User: The target is the Tetratrico peptide repeat group 5 domain-containing protein from Bordetella genomosp. 9: MNSTSGTALSGESVELLHTLAFLSVQNGRPHEAVSLLEAADRFGKCDARALTLLSLAQLRAGFASRAFSTLQRVDPSPAQRRTYQVVLAQILVALGRREEAHAAIRRAGAPKLALTGRTGTSQSI

The starting nanobody, numbered sequentially along its chain: QVQLQESGGGLVQAGGSLRLSCAASGSISSIIVMGWYRQAPGKQREFVAISLLSISLYAGSVKGRFTISRDNAKNTVYLQMNSLEPEDTAVYYCNVWQGGFEYWGQGTQVTVSA

Backbone model:
């Protein structure tokens, strides 16, 4: 039995799975994203970006406690820190932990206006 | 793509009020997190207020004076600013999150004179 054959779980396949999960969350279908990313997580294929996206998807699907547990496993890079804290704040609000959510928003800070100074454009989770 | 347009800034005397608006347009699906940040001259951009799910959070310096609200039908977030002080002078930026993407407005200037 080869549920995780090498060709099926290459770096390219993991990136596609992440993209599909991301689009599912973006289009309001969080349960699909949870299914995809939890499957990948069972095989050890979720990096920090994927676990953060899984956590957001779990929150949007109504699984706030699970989302919190998933997010605790993330070691965010400096570039991921703001997104991580904003996701954490949302989870904490859903769990009724308002003061901790406030602290997470403070830790998220704000990016400098170094990029072009125009609207739009942000990195995905 | 999401485009954000702030409005409502201007010059006001201390103790006055302003209401900022930020309308989101473009490819809108579901906007859950909307908020306001500000940047005063010579300072880093700082948090002002954010609407998360059904809860509003505020920076300590504005709590009790500012109120964030939203009209989901219009994809618009508002910041009602009362009892304005000269220290509130800054460019105010709208911030929105959709599907893991973060969007920023161009900013609107608020100037509070003594």
């Amino acid at each position: 039995m080869n549920s995780t054959s090498g060709t099926a779980l290459s770096g390219e396949s993991v990136e596609l799975l992440h993209t599909l999960a991301f689009l599912s969350v973006q289009n309001g279908r969080p349960h699909e994203a949870v299914s995809l990313l939890e499957a990948a997580d069972r095989f050890g294929k979720c990096d920090a970006r994927a676990l953060t996206l899984l956590s957001l998807a779990q929150l949007r699907a109504g699984f706030a406690s699970r989302a919190f547990s998933t997010l605790q496993r993330v070691d965010p890079s400096p570039a991921q820190r703001r997104t991580y804290q904003v996701v954490l704040a949302q989870i904490l609000v859903a769990l009724g932990r308002r003061e901790e959510a406030h602290a997470a928003i403070r830790r998220a800070g704000a990016p400098k206006l170094a990029l072009t100074g125009r609207t739009g454009t942000s990195q995905s989770i | 793509q999401v485009q954000l347009q702030e409005s409502g800034g201007g010059l006001v005397q201390a103790g006055g009020s302003l209401r900022l608006s930020c309308a989101a347009s473009g490819s809108i699906s579901s906007i859950i997190v909307m908020g306001w940040y500000r940047q005063a001259p010579g300072k880093q951009r700082e948090f002002v207020a954010i609407s998360l799910l059904s809860i509003s959070l505020y920076a300590g310096s504005v709590k009790g004076r500012f109120t964030i609200s939203r009209d989901n039908a219009k994809n618009t977030v508002y910041l009602q600013m009362n009892s304005l002080e000269p220290e509130d002078t800054a460019v105010y930026y709208c911030n929105v999150w959709q599907g893991g993407f973060e969007y920023w407005g161009q900013g609107t200037q608020v100037t509070v004179s003594a």

Model: All structures and effects here are predicted, and none rests on measurement.

User: The binder's F101, in CDR3, packs against target F22. How does the F101V variant bind compared with the start?

Model: It is predicted to bind far more weakly. No reliable pose emerges, so the reason is uncertain, but valine may be too short to cover F22.

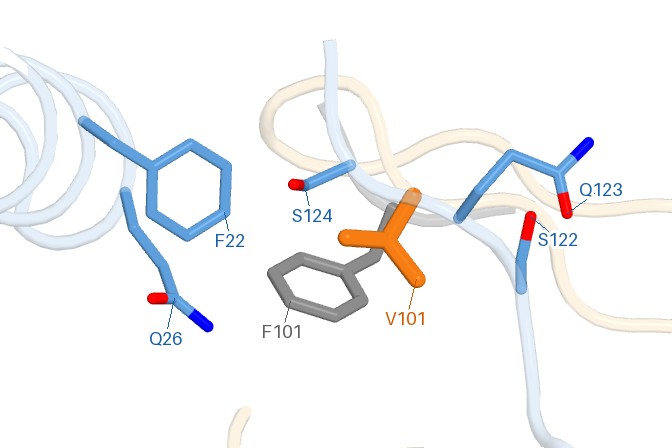
F101V overlaid on the earlier pose near target F22 and Q26, with the old side chain gray, the new one orange and target residues blue. The close-ups each come from a single predicted structure, whose polar contacts are dashed; the description keeps to bonds found in a majority of the models.

User: In CDR1, I32 rests against target R60. Say we introduce I32Y: gain, loss or no real change?

Model: A large predicted loss, with no dependable placement on the target. The bulkier ring may not fit beside R60.

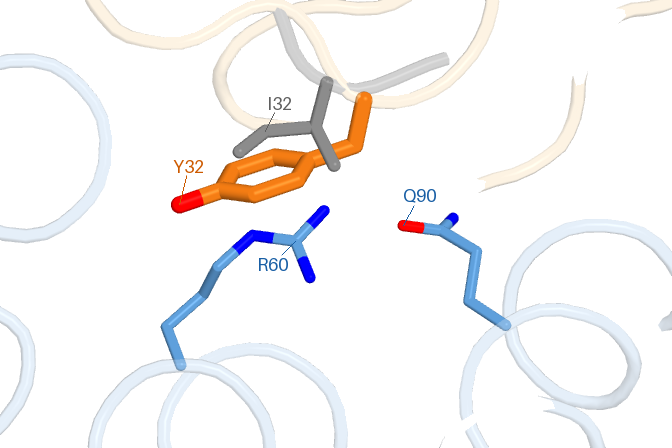
I32Y with target R60 and Q90.

User: A59, in CDR2, has no consistent target contact. Does A59I hurt or help?

Model: It hurts predicted binding badly and leaves the pose uncertain. The contacts don't explain why.

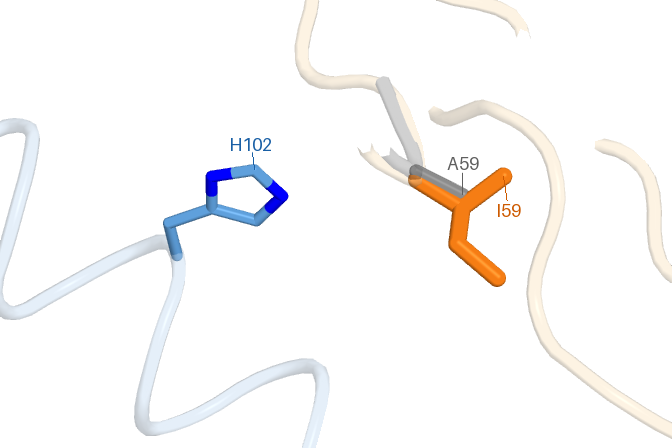
A59I overlaid on the earlier pose near target H102.

User: CDR2's I50 lies against target I105. Would I50E tighten or loosen the grip?

Model: Loosen it greatly, the predictions say, and no convincing complex forms. Burying a charge against nonpolar I105 is probably costly.

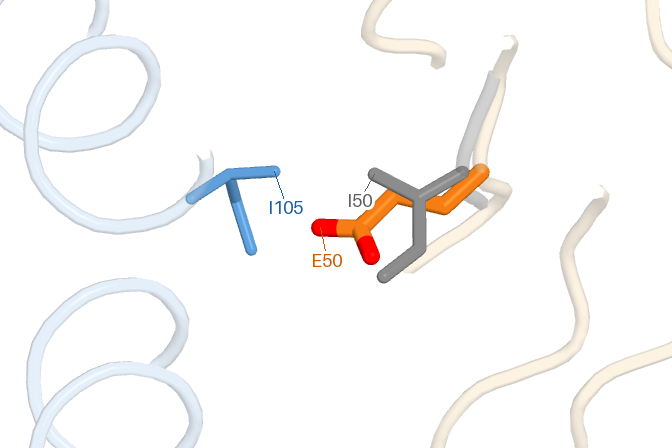
I50E overlaid on the earlier pose beside target I105.

User: CDR2's S56 hydrogen-bonds through its backbone to target R98. In CDR3, N95 hydrogen-bonds to target R82 and Y103 touches target G120. Should I expect S56A, N95L and Y103F together to leave binding intact?

Model: Expect a change, much for the worse, with no trustworthy pose. Leucine's side chain cannot hydrogen-bond to R82, but no single mutation can be blamed.

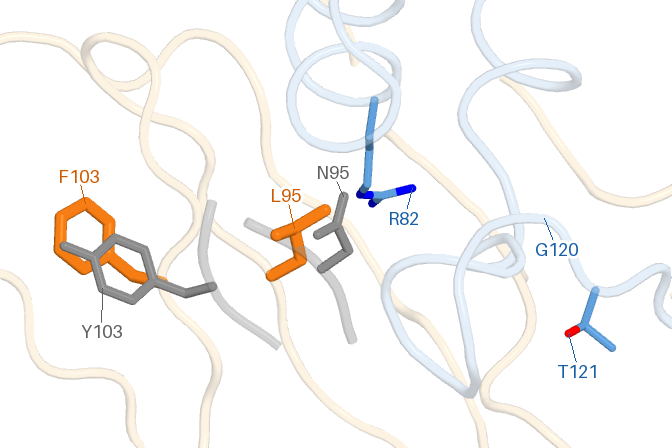
Y103F and N95L with target R82, G120 and T121.

User: I32 touches target R60, CDR2's I55 meets target V93 and R98, and CDR3's W97 covers target T83 and V86. How does a design with I32N, I55L and W97I compare?

Model: Its predicted binding is weaker than the start's, and its pose is unresolved. Losing the broad tryptophan ring could matter, though the three effects can't be separated.

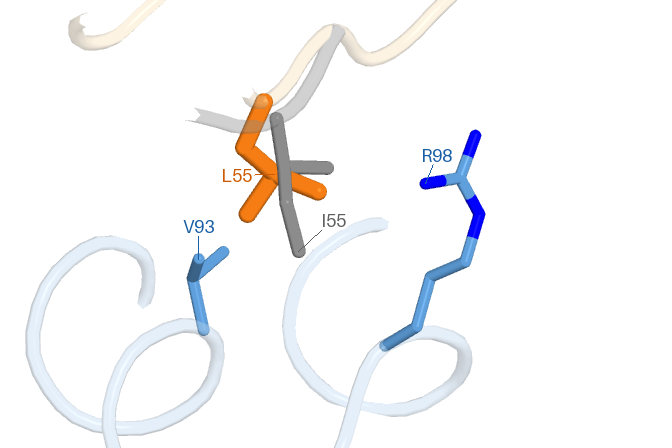
I55L overlaid on the earlier pose near target V93 and R98.

User: L57, in CDR2, packs against target R98 and H102. Is L57V a gain, a loss or neither?

Model: A predicted gain, making this the best design so far. V57 meets target H102 and I105, and the pose shifts. Binder V33, Y37 and L52 gain packing with target V86, R82 and Q90 respectively, while binder R45 leaves target A110 and binder Y58 loses its backbone hydrogen bond to H102. The shorter side chain may let the nanobody settle more snugly.

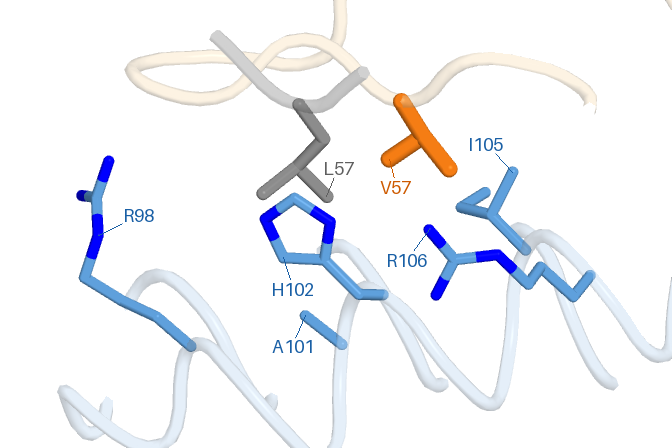
L57V with target R98, H102 and I105.

User: With V57 carried forward, CDR2's L52 touches target A89, Q90, V93 and I105. Does L52A help or hurt?

Model: It hurts severely in the prediction, which finds no reliable pose. Alanine probably leaves a hollow in this largely nonpolar patch.

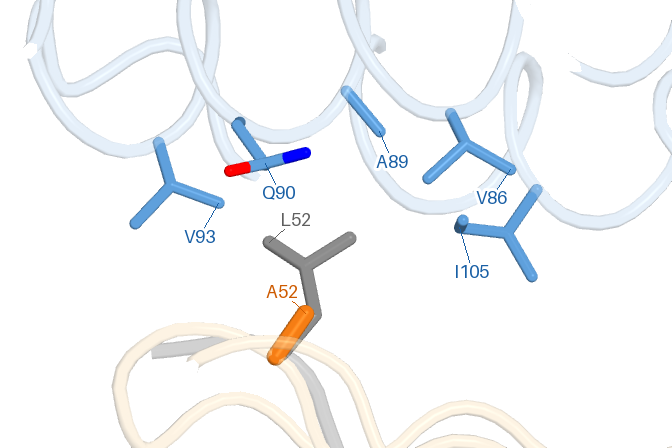
L52A overlaid on the earlier pose among target A89, Q90, V93 and I105.

User: CDR3's G99 only grazes target F22, V25, Q26 and L56. Would G99D tighten or loosen the hold?

Model: It is predicted to loosen it sharply, with no clear binding position. There may be no room for a charged side chain, or the loop may need glycine's flexibility.

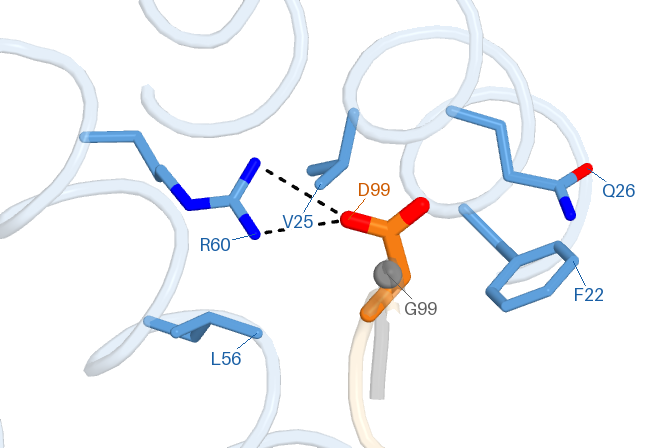
G99D with target F22, V25, Q26 and L56.

User: Its neighbor G100 just brushes target L56. Should I expect G100L to change binding?

Model: Yes, expect a large change for the better, and this becomes the best design so far. L100 packs against target L53, L56 and T83, apparently filling a greasy pocket that glycine leaves empty.

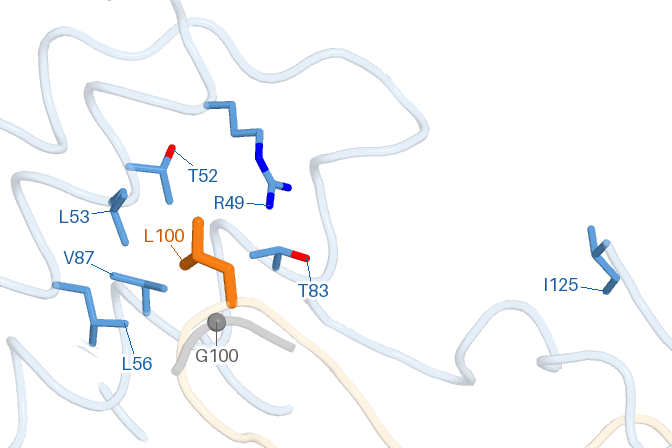
G100L with target L53, L56 and T83.

User: The binder now carries V57 and L100. CDR1's V33 touches target V86 and Q90, F101 meets target F22, and CDR3's E102 packs and forms a salt bridge with target R82. How does adding V33L, F101I and E102D affect binding?

Model: The variant is predicted to bind more weakly than the best design so far. D102 keeps the salt bridge, but L33 loses Q90 and I101 hardly reaches F22. Despite new packing elsewhere, binder S29 loses its hydrogen bond to target Q26 and binder F47 leaves target I105. Which mutation is responsible is unclear.

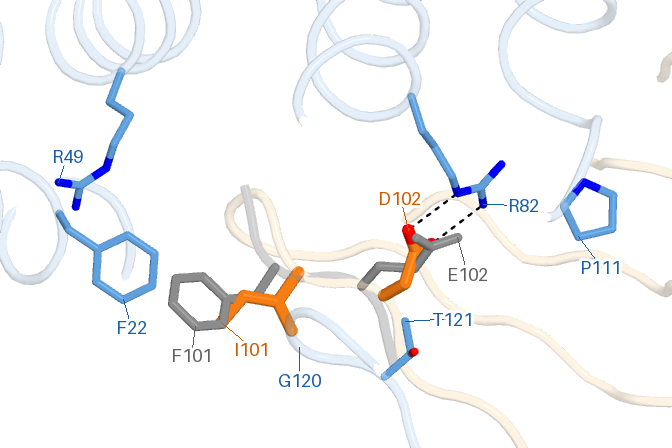
E102D and F101I with target F22 and R82.

User: W97 lies across target R82, T83 and V86. With W97V, is there a gain, a loss or no real change?

Model: A heavy predicted loss, without a credible pose. Valine is probably too small to span those residues.

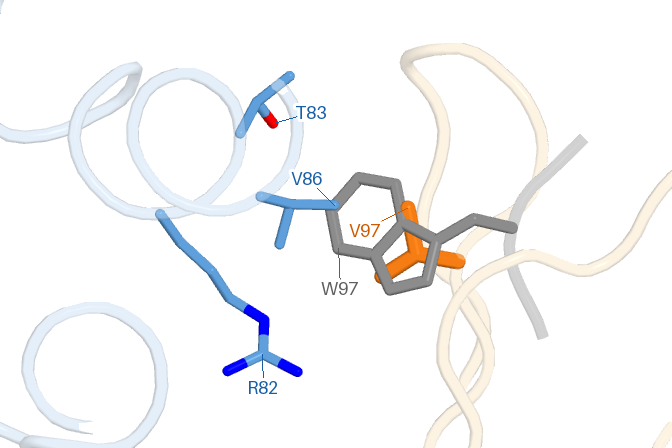
W97V with target R82, T83 and V86.

User: Does W97L, at that same contact, hurt or help?

Model: It hurts predicted binding greatly. L97 keeps only V86, and the pose shifts, taking binder V33 off target Q90 and binder F47 off target I105. Hydrophobicity alone seems unable to replace the broad ring.

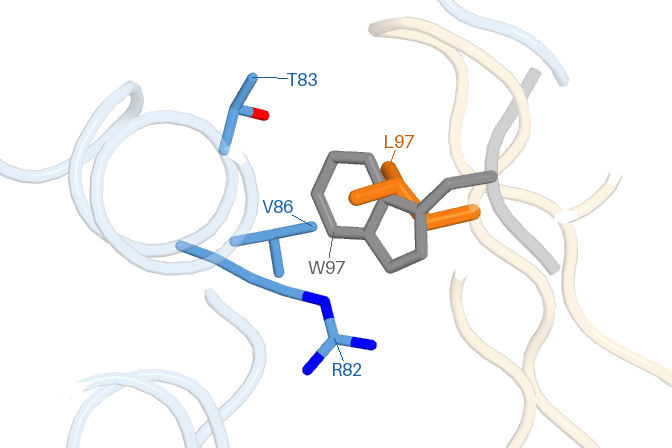
W97L with target R82, T83 and V86.

User: S56 now just skims target H102, while F101 still meets target F22 and E102 pairs with target R82. Would S56T, F101I and E102D tighten or loosen the grip?

Model: Tighten it, by prediction, giving a new best design so far. T56 still only skims H102, I101 packs against F22, and D102 keeps the salt bridge. Binder I55 and V57 gain target A101 and R106 respectively, and binder Q98 adds a backbone hydrogen bond to target Q26.

The same CDR3 pair fares worse alongside V33L, so L33 may be harmful, T56 helpful, or both. No mutation earns the credit alone.

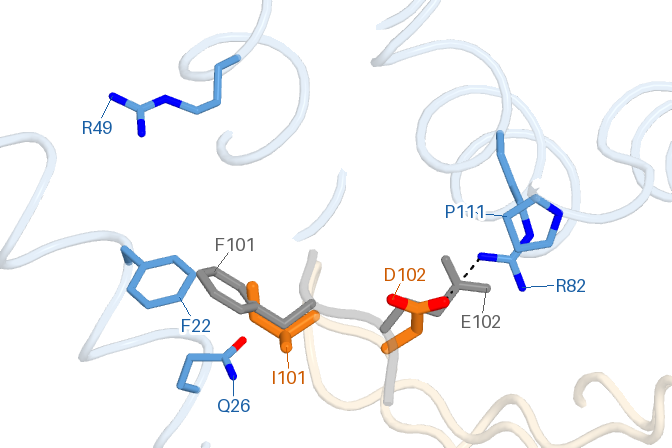
F101I and E102D with target F22, Q26 and R82.

User: Those three mutations carry forward. CDR1's S29 hydrogen-bonds to the backbone of target Q26 and touches target N27. Should I expect S29L to leave binding intact?

Model: Yes, predicted binding is about the same, so the best design so far keeps serine. L29 makes only glancing contact with Q26, and binder I32 leaves target R60. These contacts may contribute little.

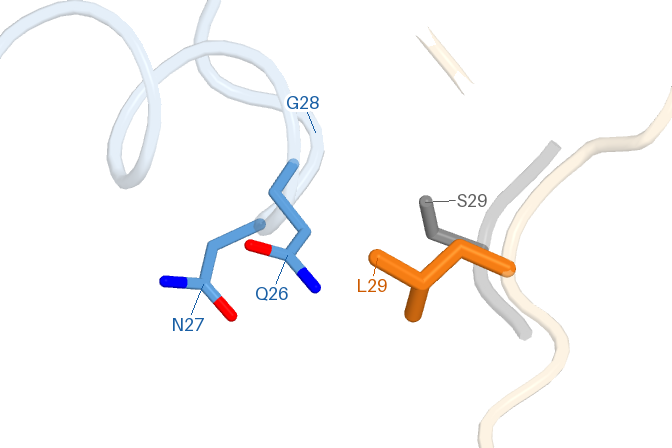
S29L with target Q26, N27 and G28.

User: N95 hydrogen-bonds to target R82, and W97 covers target R82, T83 and V86. L100 packs against target T52, L53, L56 and T83, with a backbone hydrogen bond to target Q26. How does a design with N95P, W97F and L100M bind?

Model: Far more weakly than the best design so far, according to the prediction. The pose shifts, P95 has no lasting contact, and F97 loses T83. M100 touches F22, T52 and L53 but gives up L56, T83 and the hydrogen bond. Proline might distort CDR3, though any of the three could contribute.

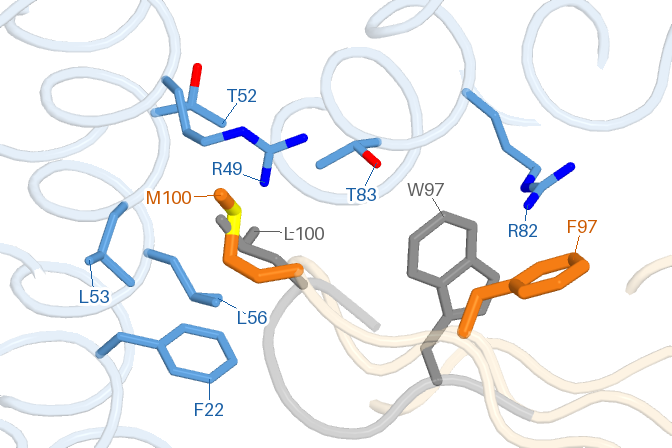
L100M and W97F with target F22, L53, R82 and T83.

User: W97 still spans target R82, T83 and V86. In the design carrying T56, I101 and D102, is W97V a gain, a loss or neither?

Model: Again a large predicted loss. V97 reaches only V86, the pose moves, and binder Q98 loses its hydrogen bond to target Q26. The other mutations apparently cannot make up for the missing ring.

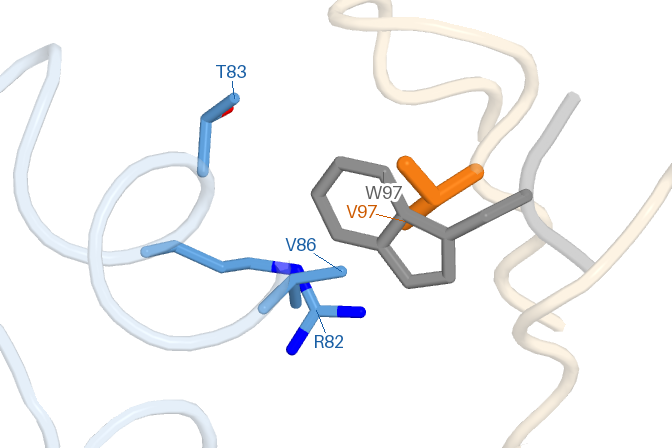
W97V with target R82, T83 and V86.

User: Which design is best overall?

Model: The one carrying S56T, L57V, G100L, F101I and E102D. It has a confidently modelled interface and is predicted to bind far better than the start.

Its sequence: QVQLQESGGGLVQAGGSLRLSCAASGSISSIIVMGWYRQAPGKQREFVAISLLSITVYAGSVKGRFTISRDNAKNTVYLQMNSLEPEDTAVYYCNVWQGLIDYWGQGTQVTVSA

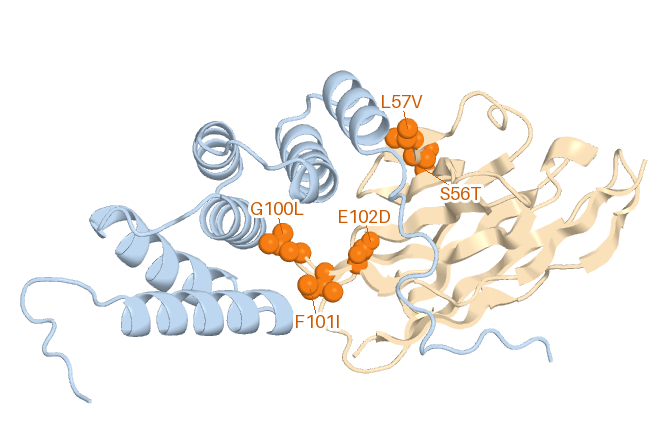
The final complex, with the target pale blue, the binder pale orange and side chains that differ from the start as orange spheres.

User: What does this target want from a binder?

Model: The predictions favor nonpolar side chains fitted to its helices. In the binder's CDR3, that means tryptophan at 97 across target R82, T83 and V86, leucine at 100 against target L53 and L56, and phenylalanine or, in the right company, isoleucine at 101 beside target F22. In CDR2, they favor nonpolar I50, a full-sized L52 and a compact V57 around target I105.

Target R82 is the polar focus. The best design gives it hydrogen bonds from binder Y37 and N95 and an acidic partner at 102, though none of these is tested alone. Binder position 29 tolerates serine or leucine.

The predictions argue against shrinking the binder's L52 or W97, putting valine at 101, placing acids at 50 or 99, and introducing tyrosine at 32 or isoleucine at 59.